# Design review: a nanobody against a Paraburkholderia DUF6881 domain-containing protein

The starting design is a 125-residue nanobody that meets its target, a DUF6881 domain-containing protein from Paraburkholderia, mainly through CDR3 and CDR2. All structures and outcomes here are computed, not measured.

Target sequence: MRVSDKPGKADGEQKMDEAFQPIYIDVAWTHDFEAEPIRLVSQLDNQRYEVRKLEFFRDGRVGYADGLKSAMGTQLGELPVPPLIEINSDAQFDARIIESTLFNQLWSKHAFGPEA

Starting design: QVQLVESGGGSVQAGGSLRLSCAASGTTSSIKAYGWFRQAPGKEREGVAALYTDSGNPYYADSVKGRFTVSLDNAKNTVYLQMNSLKPEDTALYYCAATTIAGYLAGRSGFFDYWGQGTQVTVSA

Modelled complex:
């Protein structure tokens, strides 16, 4: 388990957006594997480690992980996630930054109980 | 299709250095990423470093940043892990891994298709 929630002590008139803004990404993955996700949606900490993750599978199942609990075999990555430009250099992927509101909507829908 | 053979493990005192090698053979042109993983007795396997083959960019676990360096010699199809300033907590069985699936997923050990046999690193106080 990683200690990723330690805020830095920002003194004075520090820019609020630099130090502790989570990054949220939505990655579409095009492939023919049956058991791998086709969409990965992640919250990253300031060192680009995944702290919450959703995986959407071809058959409609949704996995999630947050370091304490998980579903459908989904696991947080063990190394930092590369920048989007590097992810997108692989034609299998189409990655974009999303807003926290979209991530939180998806998280609430899928990580706290079954949808229907 | 891909075989990986680690070497270079051994015993050193804390503060010492070791260089691990991972020779890749087979269809190595299809490799999207290499990874180094380690597993200490009684612990889960953890990621140490990854190297994406198309960009050459390395990524490291926080616990090894500034001490470990991953590199690739394309001519030899050999991935290296230079380990400096070693600590007793670095003691583990170290594995080289490769994936032909996708480089983005290199941070997740479950996506690596090919694994070496492991090489033991022991760091004494």
């Amino acid at each position: 388990m990683r200690v990723s929630d330690k805020p830095g002590k920002a003194d004075g008139e520090q820019k609020m957006d630099e130090a502790f803004q989570p990054i949220y990404i939505d990655v579409a993955w095009t492939h023919d594997f049956e058991a791998e996700p086709i969409r990965l949606v992640s919250q990253l900490d300031n060192q680009r480690y995944e702290v919450r993750k959703l995986e959407f599978f071809r058959d409609g199942r949704v996995g999630y992980a947050d370091g304490l609990k998980s579903a459908m075999g989904t696991q947080l990555g063990e190394l930092p996630v590369p920048p989007l430009i590097e992810i997108n250099s692989d034609a299998q992927f189409d990655a974009r930054i999303i807003e926290s509101t979209l991530f939180n909507q998806l998280w609430s829908k899928h990580a706290f109980g079954p949808e229907a | 299709q891909v075989q990986l053979v680690e070497s270079g493990g051994g015993s050193v005192q804390a503060g010492g250095s070791l260089r691990l090698s991972c020779a890749a053979s087979g269809t190595t042109s299809s490799i999207k990423a290499y990874g180094w993983f380690r597993q200490a007795p009684g612990k889960e396997r953890e990621g140490v470093a990854a190297l994406y083959t198309d960009s050459g960019n390395p990524y490291y676990a926080d616990s090894v940043k500034g001490r470990f360096t991953v590199s690739l010699d394309n001519a030899k199809n050999t991935v290296y892990l230079q380990m400096n300033s070693l600590k007793p907590e670095d003691t583990a069985l170290y594995y080289c891994a490769a994936t032909t699936i996708a480089g983005y997923l290199a941070g997740r050990s479950g996506f690596f298709d090919y694994w070496g046999q492991g090489t033991q690193v022991t760091v004494s106080a």

Numbering is sequential along each chain and follows no antibody scheme. In the binder's CDR3, I101, A102, Y104 and L105 cover a nonpolar target surface that includes W29, F33 and F93, while G107 and S109 hydrogen-bond to target E78. CDR2 lies against the target's P80, P82, P83 and E86, and the framework adds backbone hydrogen bonds to target Y49 and E78.

## D54E + N57R + Y59R + G107D

In the starting design, binder D54 grazes target S89, N57 hydrogen-bonds to target E86, and Y59 covers the three prolines. Binder G107 pairs with the backbone of target E78 and L79.

Predicted binding is essentially unchanged, and the start remains the running best. R57 forms a salt bridge with target E86, but R59 retains only P82 of the prolines, and binder Y52 and S55 lose their contacts. D107 keeps the backbone bonds while approaching the like charge of target E50. Gains and losses may cancel.

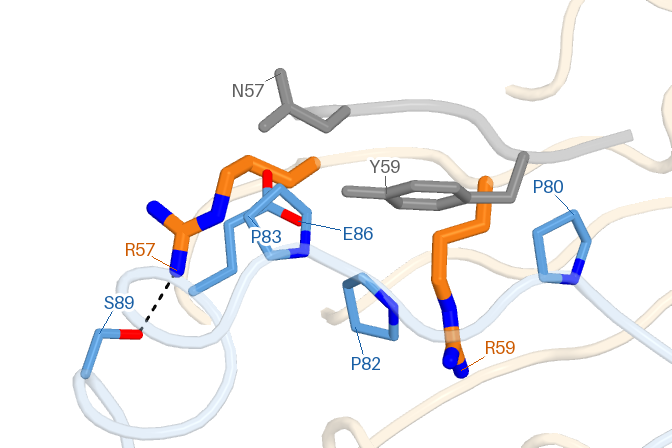
Y59R and N57R near target P80, P82, P83 and E86, with old side chains in gray, new ones in orange and target residues in blue. Dashes in these pictures mark polar contacts in a single prediction; the text counts only contacts that most of the models share.

## Y52N + N57S + I101E + F111Y

Binder Y52 rests against target P82 and E86, and N57 bonds to the latter. I101 contacts target W29 and F33, with a backbone hydrogen bond to Q92, while F111 leans on target E36.

This candidate is predicted to bind far worse and is dropped. It cannot be placed reliably, so its contacts are unknown. An acid beside two aromatic rings and target E36 could be costly, but no replacement is isolated.

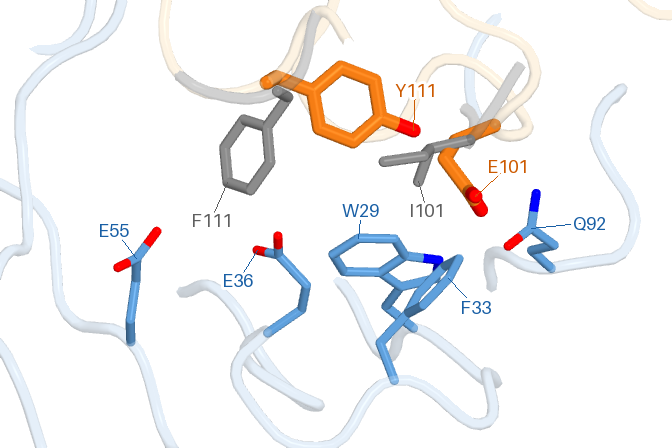
I101E and F111Y laid onto the earlier design's pose, near target W29, F33, E36 and E55.

## Y59K + I101S + F111I

All three original side chains provide packing: Y59 against the target's prolines, I101 against its W29 and F33, and F111 against its E36.

Predicted binding is weaker, so the start stays. The candidate's position on the target is uncertain. Losing nonpolar coverage at binder positions 59 and 101 is one plausible cause.

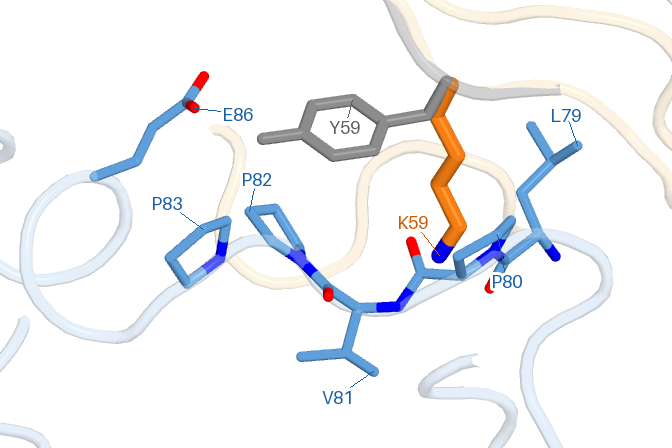
Y59K laid onto the earlier design's pose, beside target P80, P82, P83 and E86.

## Y104E

Binder Y104 sits in a hydrophobic pocket formed by target V27, L40, V81, P82, I87 and F93.

The replacement is predicted to destabilize the complex greatly and is not kept. No dependable binding arrangement emerges. Glutamate probably fails to fill the space left by the ring, and burying its charge among nonpolar groups would be expensive.

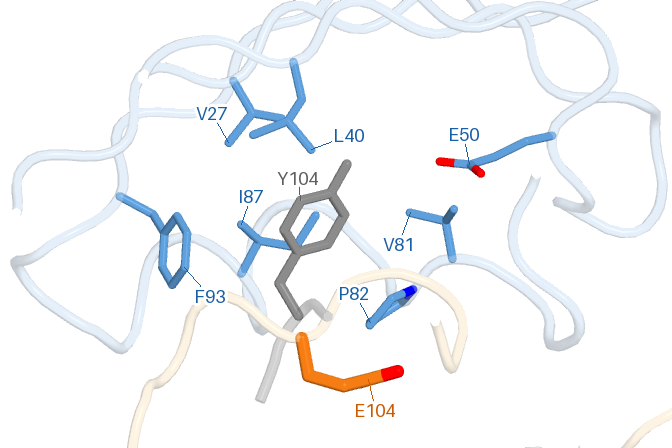
Y104E among target V27, L40, V81, P82, I87 and F93.

## F111E

The ring of binder F111, late in CDR3, lies against E36 in a target loop.

Predicted binding is stronger, and this candidate becomes the running best. E111 now sits close to the like charge of target E36, which should be unfavorable, so the contacts do not explain the gain.

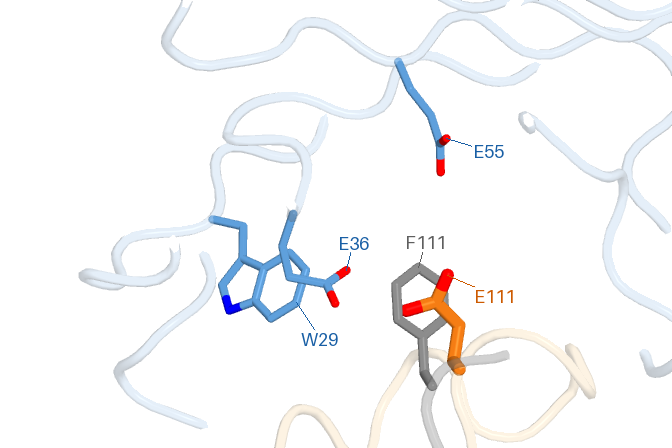
F111E beside target W29, E36 and E55.

## A106L

Binder A106, in CDR3, makes only glancing contact with target L79.

With leucine, the design is predicted to bind worse, so alanine stays. L106 gains no real packing, while binder Y52 and S55 lose contact with target E86 and Y59 loses target P83. The added bulk may shift how CDR2 sits.

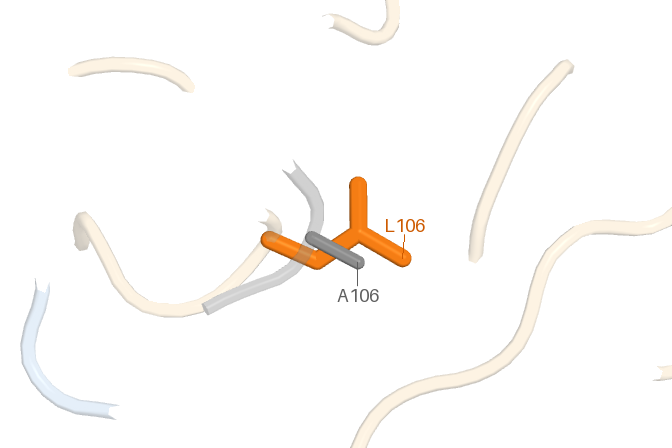
A106L, with no target residue close enough to be drawn.

## I101R

In the running best, binder I101 still touches target W29 and F33 and has its backbone bond to Q92.

Arginine is predicted to destabilize the complex and is set aside. R101 keeps the contacts with target F33 and Q92 and adds a salt bridge to E36, but leaves W29. In this background, the new charge pair may not repay the lost nonpolar contact.

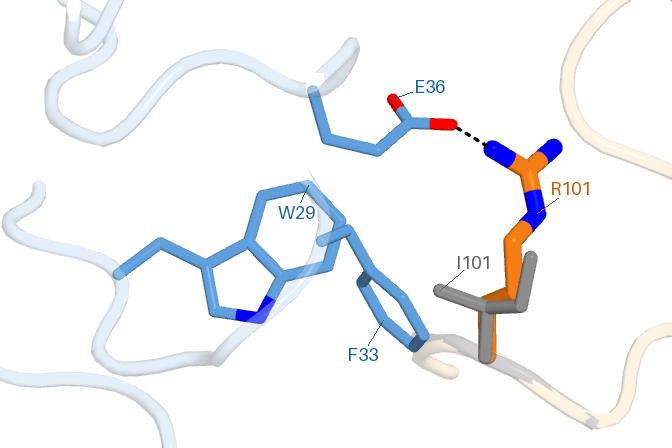
I101R beside target W29, F33 and E36.

## Y52I + I101R + G110N + E111K

Binder Y52 contacts target P82 and E86, and I101 contacts target W29, F33 and Q92. G110 skims target Q75, and E111 lies near target E36.

Together the replacements are predicted to stabilize the complex, and all four enter the running best. R101 forms a salt bridge with target E36, and K111 with both E36 and E55. N110 settles against target Q75, while I52 keeps only target E86.

Matching the acidic patch with positive charge is a likely contributor. Since I101R alone is unfavorable, the gain appears to depend on its companions, though none can be singled out.

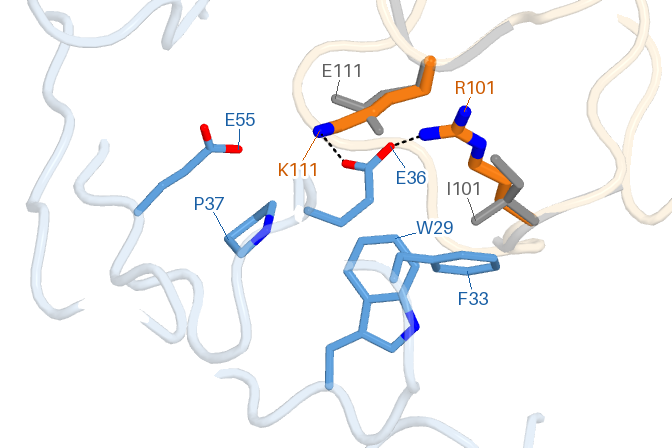
I101R and E111K near target W29, F33, E36 and E55.

## R101E

Binder R101 lies along target F33 and E36, pairing with the latter's charge.

Predicted binding weakens, and arginine is retained. E101 keeps target F33 and the backbone bond to Q92, but faces E36 with a like charge. Exchanging attraction for repulsion probably accounts for the loss.

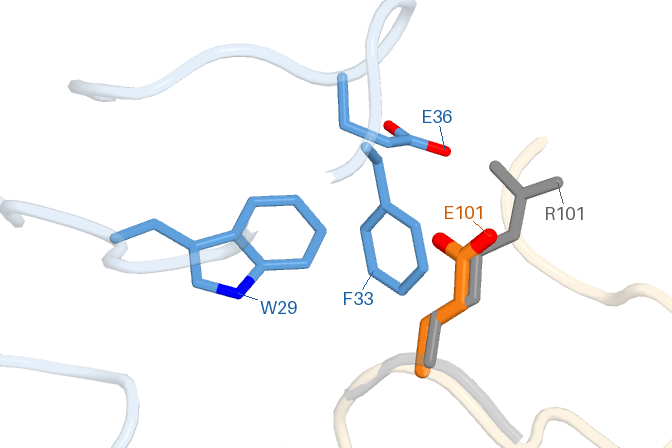
R101E beside target W29, F33 and E36.

## Y34M

Binder Y34, in CDR1, has no persistent contact with the target.

The candidate is predicted to bind worse and is discarded. M34 makes no lasting contact either. Elsewhere, binder G47 loses its backbone bond to target E78, although I52 and K111 gain packing against target P82 and E36, respectively. The effect seems indirect, perhaps through support of the binding loops.

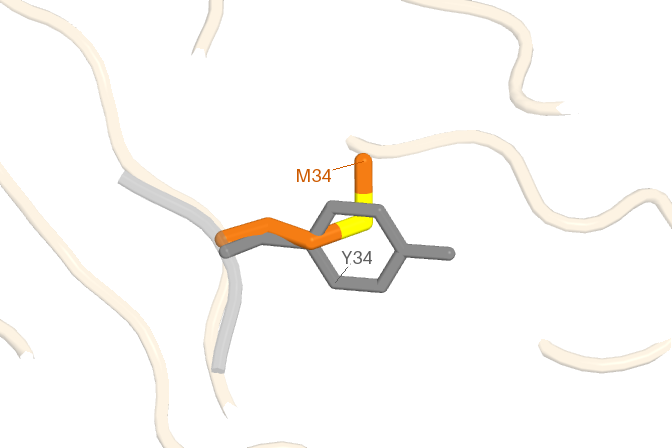
Y34M, with no target residue near enough to appear.

## R101N + R108E + N110T

Binder R101 engages target F33, E36 and Q92. In the running best, R108 only brushes target G77, and N110 rests on target Q75.

Predicted binding is far weaker, leaving the running best unchanged. N101 scarcely reaches the target. E108 forms a salt bridge with target K53 but approaches the negative E55, and T110 keeps target Q75. Binder Y104 also loses target L40, and S109 its backbone bond to target E78, suggesting that CDR3 loosens in several places.

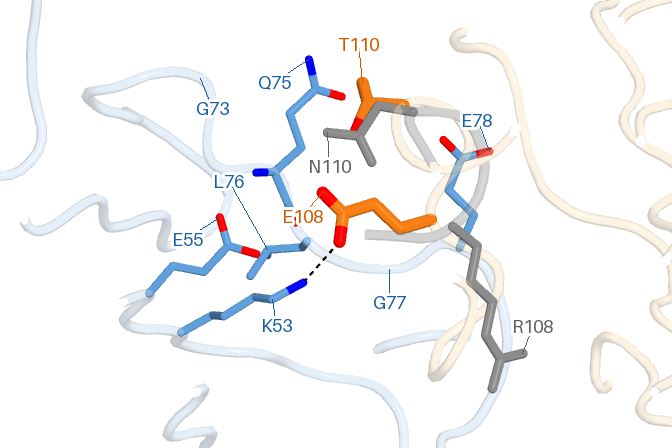
R108E and N110T near target K53, E55, Q75 and E78.

## R101Y + G107K + S109T

Binder R101 supplies a salt bridge to target E36, G107 lightly touches target G77, and S109 makes backbone and side-chain hydrogen bonds to target E78.

This combination is predicted to bind far worse and is not carried forward. Its placement is too uncertain to assign contacts. Tyrosine cannot preserve the salt bridge, and larger residues at binder 107 and 109 might disturb the close approach to the target loop.

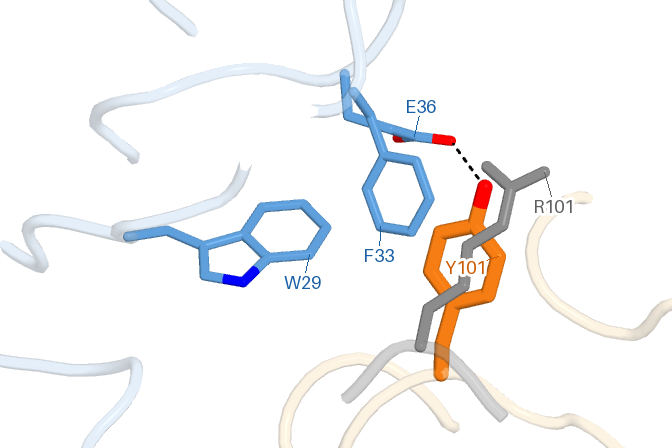
R101Y beside target W29, F33 and E36.

## N57S + T99L + F112Y

Binder N57 hydrogen-bonds to E86 on a target helix. T99 and F112, both in CDR3, make no sustained target contact.

The candidate is predicted to bind better and becomes the running best. S57 preserves the hydrogen bond, L99 and Y112 still lack steady contacts, and binder K111 gains packing against target E36. These small differences leave the gain largely unexplained, though better internal support for CDR3 is possible.

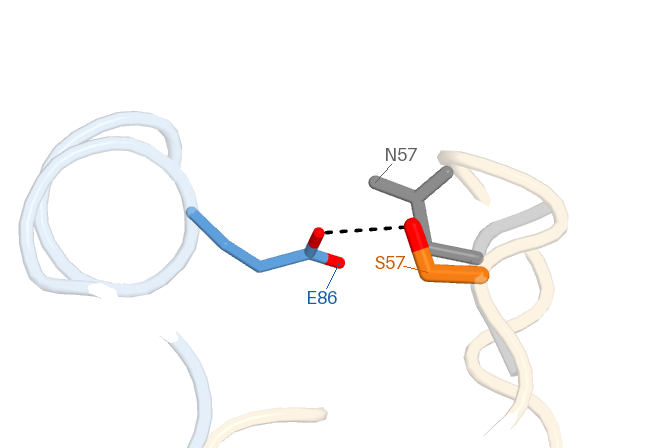
N57S beside target E86.

## I52D + S57G + A102S + Y104N

Binder I52 and S57 both meet target E86. A102 touches target F93, and Y104 nestles among target V27, L40, I87 and F93.

The replacements are predicted to destabilize the complex severely, and none is kept. Without a trustworthy pose, the cause is conjecture. Removing the ring from the pocket is a strong suspect, given Y104E, and D52 could also repel target E86.

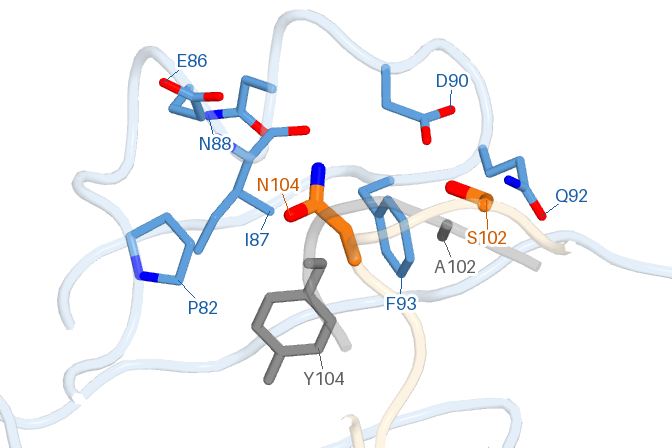
Y104N and A102S laid onto the earlier design's pose, near target P82, I87, Q92 and F93.

## Y59L + A102I + Y104N + L105D

Binder Y59 covers target P82 and P83 and hydrogen-bonds to E86. A102 meets target F93, Y104 fills the pocket, and L105 lies against target W29.

Predicted binding is much weaker, so the running best stands. I102 adds contact with target W29, but N104 no longer reaches target V27 or L40, D105 loses steady contact, and L59 keeps only target P82. Binder R101 and S109 lose contacts too. Reduced hydrophobic packing is the likely cause.

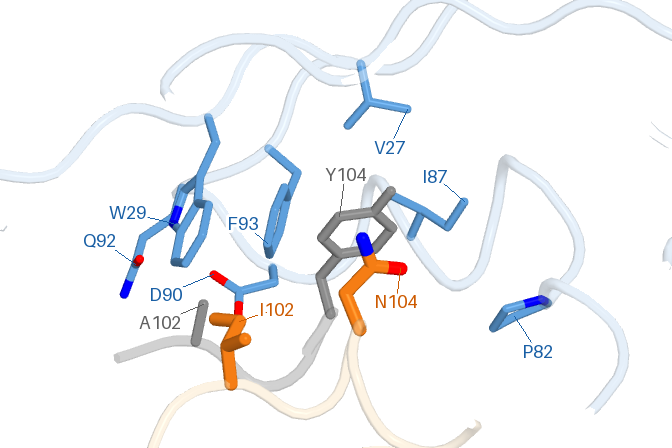
Y104N and A102I among target V27, W29, I87 and F93.

## The final design

The overall best carries Y52I + N57S + T99L + I101R + G110N + F111K + F112Y. It is predicted to bind far better than the start, and its interface is modelled with confidence.

Final sequence: QVQLVESGGGSVQAGGSLRLSCAASGTTSSIKAYGWFRQAPGKEREGVAALITDSGSPYYADSVKGRFTVSLDNAKNTVYLQMNSLKPEDTALYYCAALTRAGYLAGRSNKYDYWGQGTQVTVSA

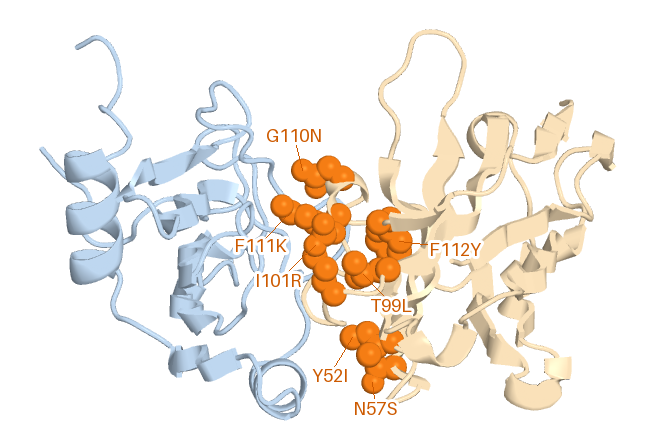
The final complex, with the target in pale blue, the binder in pale orange and side chains that differ from the start as orange spheres.

## What this target wants from a binder

The predictions favor tyrosine at binder position 104, filling the pocket of target V27, L40, I87 and F93. Every candidate with a smaller polar residue there has far weaker predicted binding. Nonpolar A102 and L105 extend this patch over target F93 and W29.

Near target E36, the favored combination has arginine at binder 101 and lysine at 111. Charge alone is an incomplete guide: I101R by itself weakens predicted binding, and F111E strengthens it.

In CDR2, the best design keeps Y59 over the target's prolines and small hydrogen-bonding residues at binder 55 and 57 beside target E86. It also retains binder G107 and S109 against target E78, though none of these positions is tested alone.

The predictions argue against acids at binder 101 or 104, leucine at 106 and methionine at 34. The last two show that positions with little direct contact can still matter.